Target, an Activator of Hsp90 ATPase 1 family protein from Bacteroidota (possibly one domain of it): MENQTAKKASLTIVRQFKAPQSLVFDAYASREAFAEWWGPAGSTLTLLSFDFREGGRTHYKLDNGGMSMWALFRYQKIEKPDSIQFLSAFTDPEGNISSSPFPFDFPLEVHNQITLSETNGVTTLTLHAEPVNASPEQEKTFSDLNASMHQGYEGTWGQLDAYLARAQG

Starting binder, a minibinder of 79 residues: EKKESLKKKVKELKKLAIKILLKENEGPNFFELMFVSGYVASNIEKFSPSGDSDEFSDEDFDEFVEHVKEFFKKMKKQR

Modelled complex:
């Protein structure tokens, strides 16, 4: 019975931005824009490659407190200006997908879908993220980290707010 | 062997660091957990018991806690 109540792990976040949908989409799609806002507050972002197209990749490095990590987006489907679907993963410095730095069995890859809609100059962004080909332990780890991932996106999207204000000012 | 024992120790110290930080007023976000995990791995020699002992003394634990909290505070300052 308890296996029947187990749910596939996911994370869904809804966030509004005071900006047109096209501008929010372009904040993800432009190397120059993405470089201004992506990543956690207090970290330094280095884009090692940026190829925003179906089948393309973005490989990046984050630095904070003397520590570095590398990650990769592999874009699957892009429907401008409505949605972006991509796989995310941690990597080594050369961009090879690797296990997470956590002491937990975090999923190797996560599927992310960003969906945008606009009403009266306000864009609603919906993020839906879920593990790919994950073991039950990896799904549990993803679920256990839901709150911390929400907190991380809050910081990142605070930087997107600031970027959008600058781009409109 | 020694390599496998070190990996296990790093994993356990990462778990301990995360447990400590989850008790803070403002707990770590996903990225902070990630960087703390890297910090523990990169600084493992600071967190090894001296001599032939495989067990932390009370002083070893206190020192670990202090270093982890200091690193976390440093990250929070950079926000």
């Amino acid at each position: 019975m308890e296996n029947q109540t187990a749910k596939k792990a996911s994370l869904t976040i809804v966030r509004q931005f005071k900006a047109p949908q096209s501008l929010v989409f372009d904040a993800y799609a432009s190397r120059e824009a993405f470089a201004e806002w992506w990543g956690p507050a207090g970290s330094t972002l280095t884009l090692l490659s940026f190829d925003f197209r179906e089948g393309g990749r973005t490989h990046y490095k984050l630095d904070n407190g003397g520590m570095s990590m590398w990650a990769l987006f592999r874009y699957q489907k892009i429907e401008k200006p409505d949605s972006i679907q991509f796989l995310s993963a941690f990597t080594d410095p050369e961009g090879n997908i690797s296990s997470s730095p956590f002491p937990f069995d975090f999923p190797l890859e996560v599927h992310n879908q960003i969906t945008l809609s606009e009403t009266n100059g306000v864009t609603t962004l919906t993020l839906h993220a879920e593990p790919v080909n994950a073991s039950p332990e990896q799904e549990k780890t993803f679920s256990d980290l839901n709150a911390s991932m929400h907190q991380g996106y809050e910081g990142t999207w605070g930087q997107l707010d600031a970027y959008l204000a600058r781009a409109q000012g | 062997e020694k390599k496998e024992s070190l990996k296990k120790k790093v994993k356990e110290l990462k778990k301990l660091a995360i447990k400590i930080l989850l008790k803070e007023n403002e707990g770590p976000n996903f990225f902070e957990l990630m960087f703390v995990s890297g910090y523990v791995a990169s600084n493992i020699e600071k967190f090894s018991p001296s001599g032939d002992s495989d067990e932390f003394s009370d002083e070893d634990f206190d020192e670990f806690v202090e270093h982890v909290k200091e690193f976390f505070k440093k990250m929070k300052k950079q926000r």

The structures and the rankings described here are all computed; no assay has tested whether any of these designs binds.

The site on the target combines three elements. One is a loop rich in proline and phenylalanine, running from Pro101 to Phe106. Another is a patch of strand residues, among them Leu62, Asn64, Met67, Met69 and Phe90. The third is a helix whose exposed face includes Leu145, Ser148, Met149, Gln151 and Gly152. Pro40, Ala41 and Gly42 lie at one edge. Most of this surface is nonpolar, with a few polar groups such as Asn64.

The binder covers it with three helices. In helix 1, Lys11, Lys14, Lys15 and Ile18 lie against the target's Pro103, and Lys14 also hydrogen-bonds to the backbone of Pro101. Helix 2 supplies most of the contacts: Phe30 sits among the target's Phe90, Phe102, Phe106, Ser148 and Met149, while Met34 and Phe35 cover its methionines. Helix 3 adds Phe71, Met75 and Gln78 near the target's Gly65, Asn64 and Gly42. Each variant below is compared with the incumbent, the best design up to that point.

## K11R

The first edit replaces Lys11, in helix 1, with arginine. In the starting design the lysine lies against the target's Pro103.

The edit is predicted to be harmless, leaving the ranking about where it was, and the incumbent stays. Arg11 keeps the contact with Pro103. Both side chains are long and positively charged, which probably explains why the exchange matters so little.

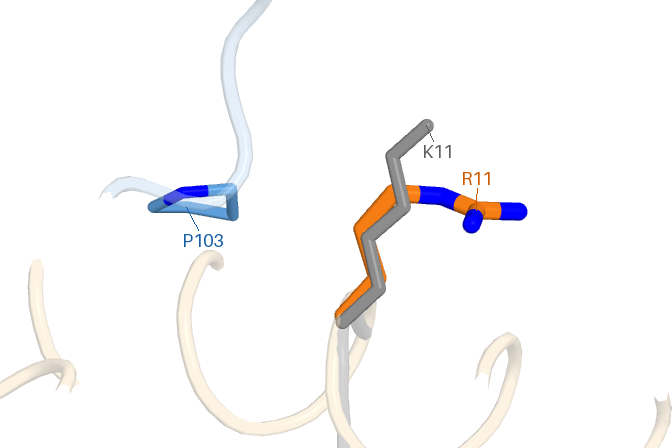
Close-up of K11R beside the target's Pro103, with the old side chain in gray, the new one in orange and the target in blue. Throughout, dashed lines are the polar contacts of just the one model drawn; some don't hold up in repeat predictions, and the text doesn't count them.

## L33V

Leu33 is in helix 2, where it meets the target's Phe102. The edit shortens it to valine.

This variant is predicted to be harmful, by a plain margin, and is not carried forward. Val33 still touches Phe102, so the list of contacts does not register the loss. A likely reason is size: valine is smaller than leucine and offers the aromatic ring less nonpolar surface.

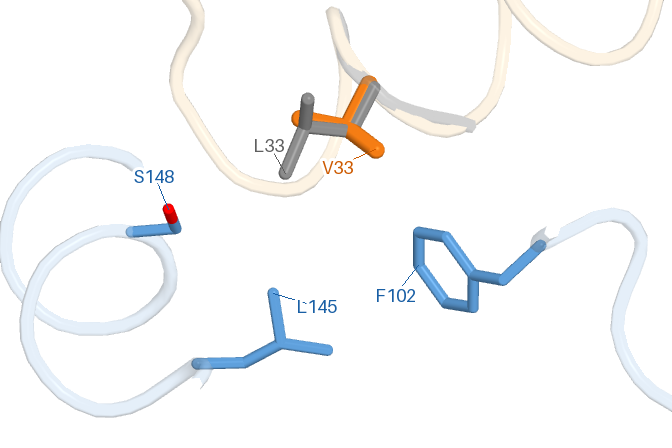
Close-up of L33V, with the target's Phe102, Leu145 and Ser148.

## F71M

Phe71, in helix 3, packs against the target's Gly65 and Met67. Here it becomes methionine, which is also nonpolar but has no ring.

The prediction is strongly harmful, and the incumbent is unchanged. Met71 holds on to Met67 but loses Gly65, and the binder's Ser42 loses its own contact with Met67. The flat, bulky aromatic side chain seems to cover this spot better than a flexible chain does.

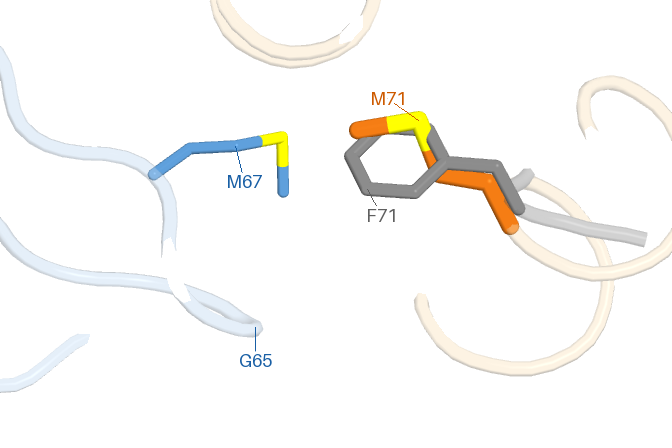
Close-up of F71M, with the target's Gly65 and Met67.

## S37I

Ser37 is a small polar residue in helix 2, resting against the target's Pro101. The edit puts the larger, nonpolar isoleucine in its place.

The variant is predicted to be strongly harmful and is set aside. The model no longer settles on a reliable placement of the binder, so there are no new contacts to interpret. Isoleucine may simply be too bulky for the space beside Pro101, though this remains a guess.

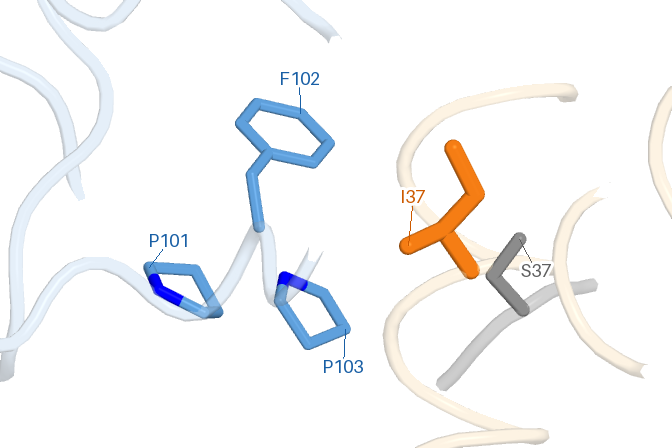
Close-up of S37I, with the target's Pro101, Phe102 and Pro103.

## Y39M

Tyr39, also in helix 2, packs on the target's Met67. Methionine replaces it, giving up both the ring and the hydroxyl group.

It is predicted to be harmful, and by a large margin, so the starting design remains the incumbent. Met39 still reaches Met67, but without an aromatic face to lay against it. The missing ring is the likeliest cause, although this variant alone cannot separate it from the missing hydroxyl.

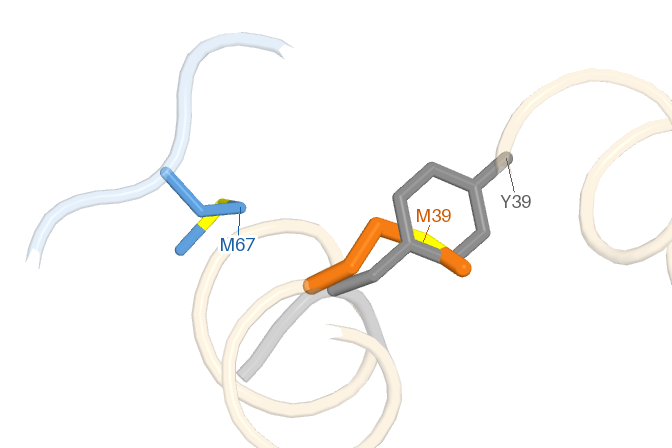
Close-up of Y39M, with the target's Met67.

## M75L

Met75 is in helix 3, against the target's Asn64. The edit exchanges it for leucine, another nonpolar side chain of similar size.

This one is predicted to be helpful, and it becomes the new incumbent. Leu75 keeps the contact with Asn64, while the backbone of the binder's Gln78 gains a hydrogen bond with the backbone of the target's Gly42. That extra bond may contribute, but the contacts at position 75 itself do not account for the gain.

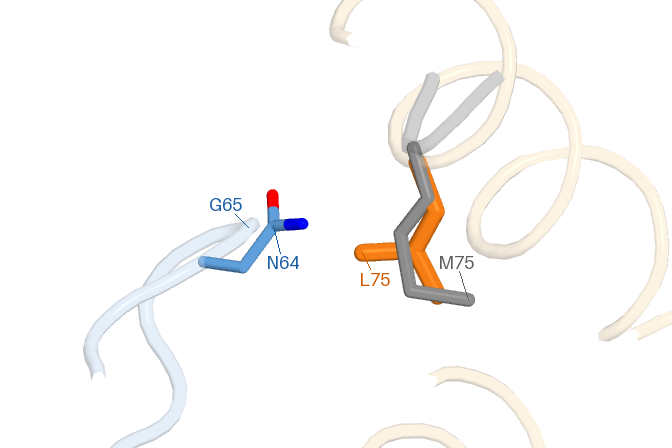
Close-up of M75L, with the target's Asn64 and Gly65.

## L33V, on the new incumbent

The valine edit at position 33 now returns in the background that carries Leu75. As before, the leucine being replaced packs on the target's Phe102.

It is predicted to be harmful again, this time strongly, and it is not kept. Val33 touches Phe102 just as it does in the earlier background. Seeing the same direction twice strengthens the inference that valine is too small here.

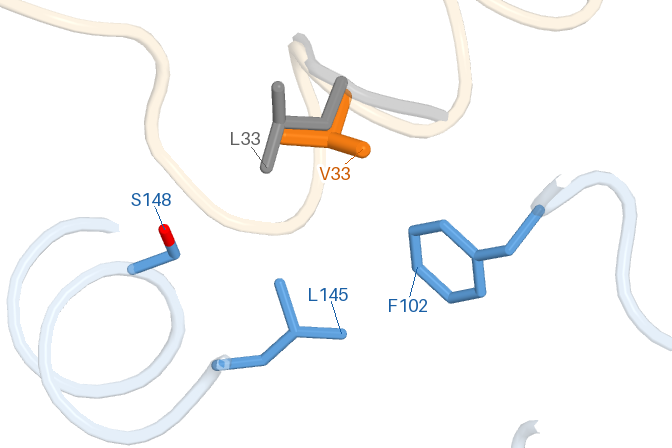
Close-up of L33V in the Leu75 background, with the target's Phe102, Leu145 and Ser148.

## Y39F

This edit takes only the hydroxyl group from Tyr39 and leaves the aromatic ring facing the target's Met67.

The change is predicted to be harmless, with the ranking essentially level, and the incumbent stays. Phe39 still packs on Met67. Elsewhere the contacts shift: Lys19, Phe31 and Leu33 each gain one, while Lys11 loses Pro103, Lys14 loses its hydrogen bond to the backbone of Pro101, and Gln78 loses its backbone bond with Gly42. The hydroxyl appears dispensable, which points to the ring as the useful part of Tyr39.

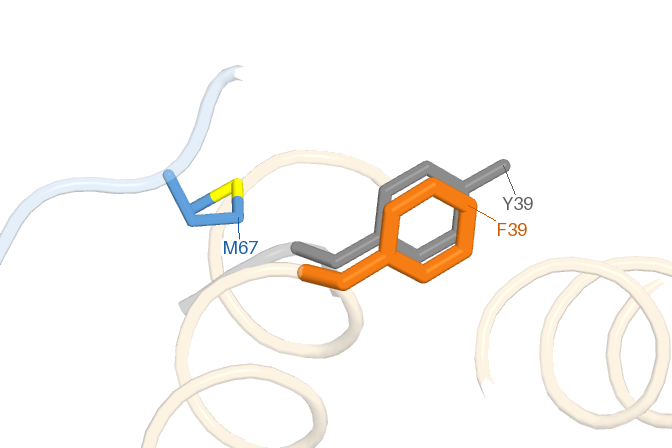
Close-up of Y39F, with the target's Met67.

## L75S

Leu75, which packs on the target's Asn64, is replaced by serine, a side chain both smaller and polar.

The variant is predicted to be strongly harmful and goes no further. Ser75 makes only marginal contact with Asn64 and Gly65, and the binder's Gln78 loses both its packing and its backbone hydrogen bond at Gly42. Losing nonpolar bulk at position 75 is the probable cause.

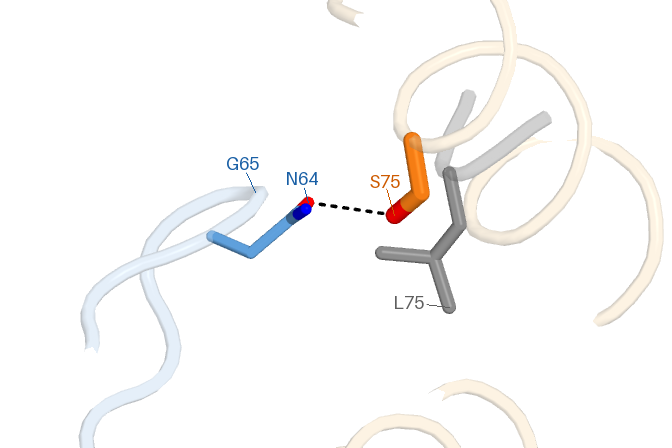
Close-up of L75S, with the target's Asn64 and Gly65.

## G38L

Gly38, in helix 2, has no side chain and only grazes the target's Met67. The edit gives it a leucine side chain.

It is predicted to be helpful and is carried forward, so the incumbent now holds Leu38 as well as Leu75. Leu38 packs on the target's Met67 and Pro101. Gln78 exchanges its backbone bond with Gly42 for a side-chain hydrogen bond to Asn64, and Leu75 is left barely touching Asn64. The likely benefit is new nonpolar surface set against nonpolar neighbors.

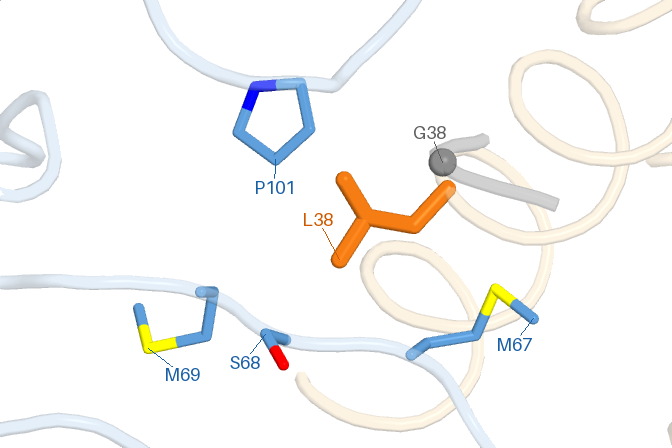
Close-up of G38L, with the target's Met67, Ser68, Met69 and Pro101.

## K15A

Lys15, in helix 1, lies against the target's Pro103. Alanine removes its charge and most of its length.

The prediction is neutral: the edit is harmless, and the incumbent stands. Ala15 still touches Pro103. The charged end of the lysine therefore seems to add little at this position.

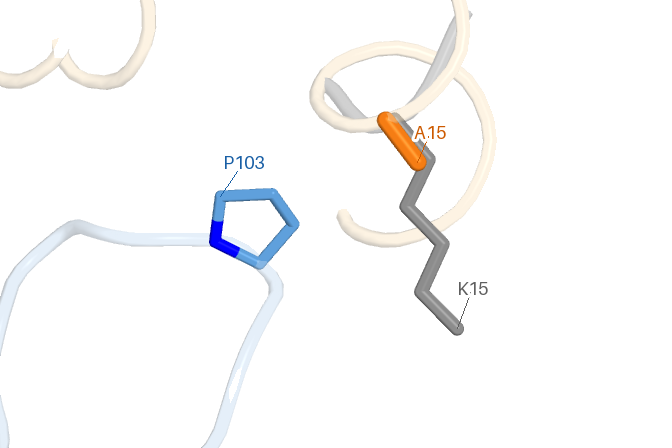
Close-up of K15A, with the target's Pro103.

## G27D

Gly27 is in the loop before helix 2 and comes only marginally close to the target's Gln151. The edit introduces aspartate, with its negative charge.

This variant is also predicted to be harmless, neither gaining nor losing appreciably, and is not adopted. Asp27 has no lasting contact with the target. With so little interaction before or after, a flat result is unsurprising.

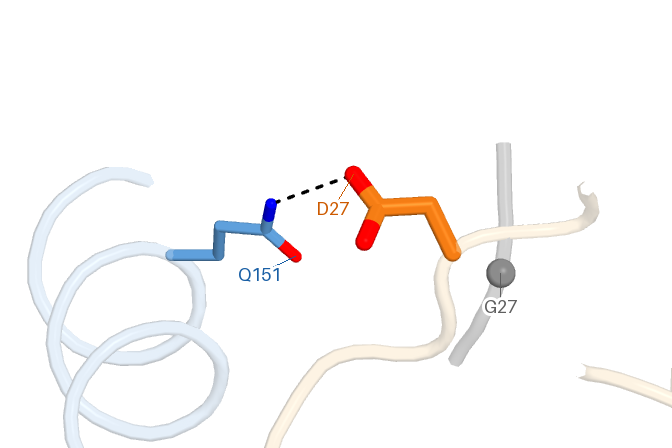
Close-up of G27D, with the target's Gln151.

## L33I

Position 33 is edited again, now to isoleucine. The outgoing leucine packs on the target's Phe102, and the newcomer has the same number of carbons in a different branching pattern.

The edit is predicted to be harmless, ranking level with the incumbent, which is retained. Ile33 keeps Phe102, while small gains and losses appear at Phe35, Leu75, Phe31 and Gln78. Set beside the two valine results, this suggests that the amount of nonpolar side chain matters more than its exact shape.

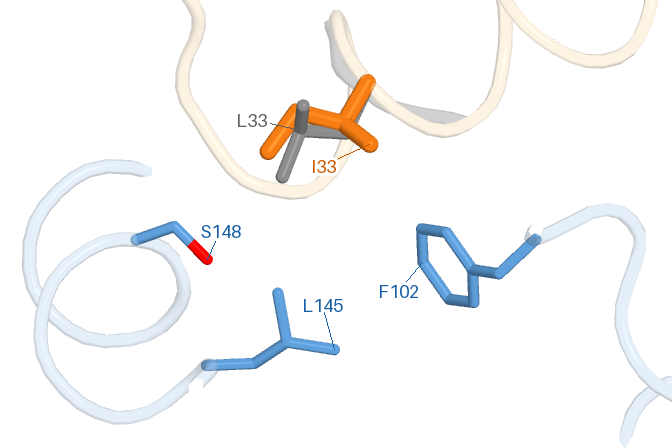
Close-up of L33I, with the target's Phe102, Leu145 and Ser148.

## Y39R

Tyr39, packed on the target's Met67, is replaced by arginine, which is long and positively charged.

The result is predicted to be plainly harmful, and the incumbent holds. Arg39 still lies against Met67, and a few contacts appear elsewhere, including a hydrogen bond from the backbone of Pro28 to the target's Ser148. Lys11 and Lys14 lose contacts, but they lose the same ones in the harmless Y39F variant, so those losses are a poor explanation. A charged, non-aromatic group beside a nonpolar methionine is a better one.

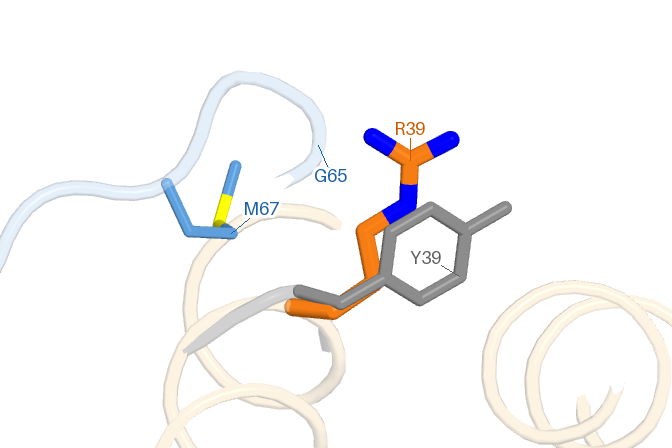
Close-up of Y39R, with the target's Gly65 and Met67.

## L75K

In the present incumbent Leu75 barely touches the target's Asn64. Lysine brings a positive charge and the ability to hydrogen-bond.

The variant is predicted to be strongly harmful and is dropped. Lys75 does form a hydrogen bond to Asn64, but Gln78 loses both its own bond to Asn64 and its packing on Gly42. One polar contact is apparently no substitute for an uncharged, nonpolar side chain here.

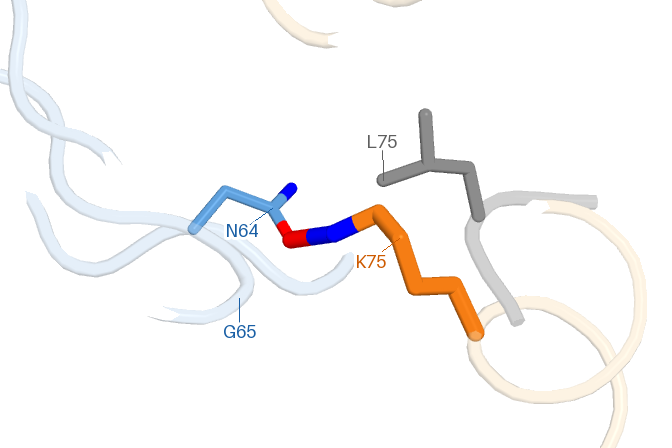
Close-up of L75K, with the target's Asn64 and Gly65.

## Y39A

Tyr39 is now cut back to alanine, which removes nearly all the side chain that covers the target's Met67.

It is predicted to be harmful by a wide margin, leaving the incumbent in place. Ala39 retains some contact with Met67, and Leu33, Phe35 and Ser37 each pick up a contact, yet these do not compensate. The loss of the aromatic ring again fits the result.

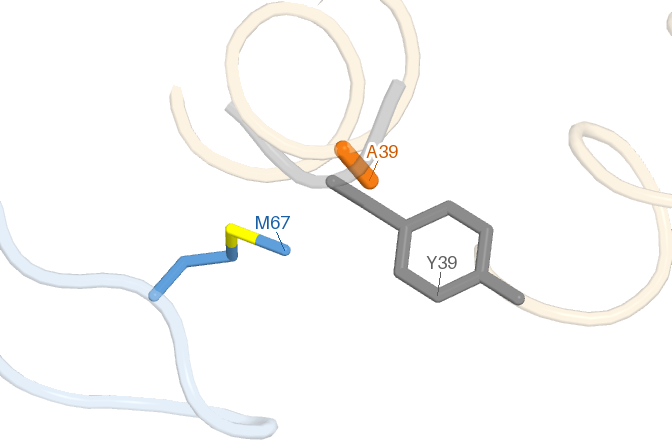
Close-up of Y39A, with the target's Met67.

## L38F

Leu38 packs on the target's Met67 and Pro101. The edit enlarges it to phenylalanine.

This is predicted to be plainly harmful, and Leu38 is kept. Phe38 holds both contacts and adds Met69, so a count of neighbors would suggest the opposite outcome. The larger ring may fit less comfortably, but the contacts do not show why.

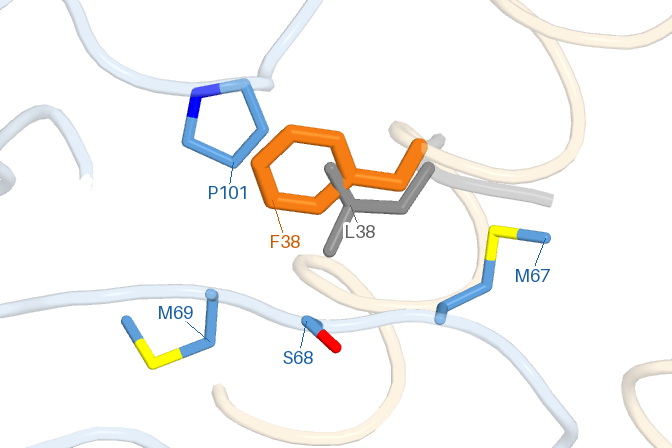
Close-up of L38F, with the target's Met67, Ser68, Met69 and Pro101.

## Q78M

Gln78, near the end of helix 3, packs on the target's Gly42 and hydrogen-bonds to Asn64. Methionine is of similar length but cannot make that side-chain bond.

The edit is predicted to be harmless, about level with the incumbent, and is not taken up. Met78 forms a backbone hydrogen bond with Gly42, while Phe30 gains Leu145 and Leu75 packs on Asn64 once more. These new contacts may offset the lost bond, which does not appear essential.

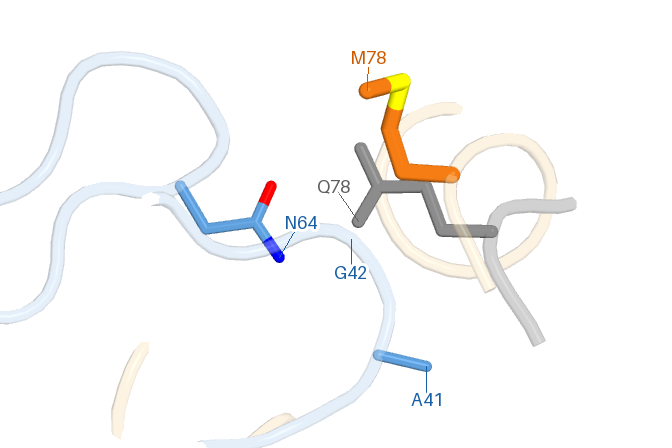
Close-up of Q78M, with the target's Ala41, Gly42 and Asn64.

## The final design

The best design carries two edits, M75L and G38L, and is predicted to be far better than the start, with a confidently modelled interface.

Final binder: EKKESLKKKVKELKKLAIKILLKENEGPNFFELMFVSLYVASNIEKFSPSGDSDEFSDEDFDEFVEHVKEFFKKLKKQR

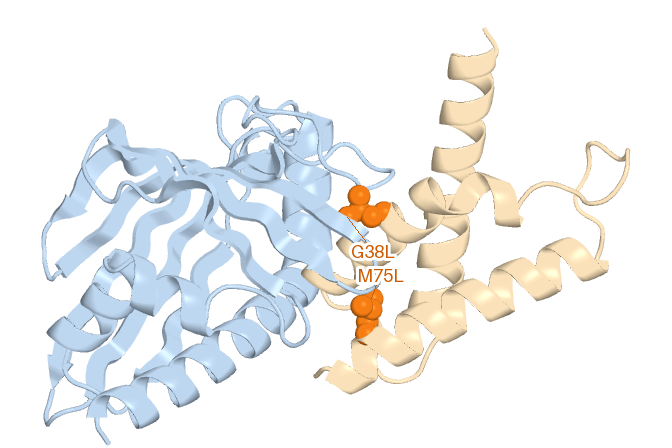
The whole final complex, with the target in pale blue, the binder in pale orange and the side chains that differ from the start, Leu38 and Leu75, as orange spheres.

## What this target wants from a binder

The predictions favor a nonpolar helix 2 with a specific side chain at each contact. Position 39 calls for an aromatic ring over the target's Met67: tyrosine and phenylalanine rank alike, while methionine, arginine and alanine all fall behind. Position 33 needs leucine or isoleucine against Phe102, since valine is worse in both backgrounds. Position 38 favors leucine over either glycine or phenylalanine, and position 37 is better left as serine than filled with isoleucine.

In helix 3, phenylalanine is preferred to methionine at position 71, near Gly65 and Met67. Position 75 favors leucine, with methionine second; serine and lysine are both poor choices, even though lysine gains a hydrogen bond. The edge of the site is more tolerant: K11R, K15A, G27D and Q78M change little when made singly, which says nothing about combining them.

The things to avoid, then, are charge or lost bulk at the nonpolar center, and extra bulk where the fit already looks close. Contacts alone are an uncertain guide, because several harmful variants keep theirs and L38F even adds one.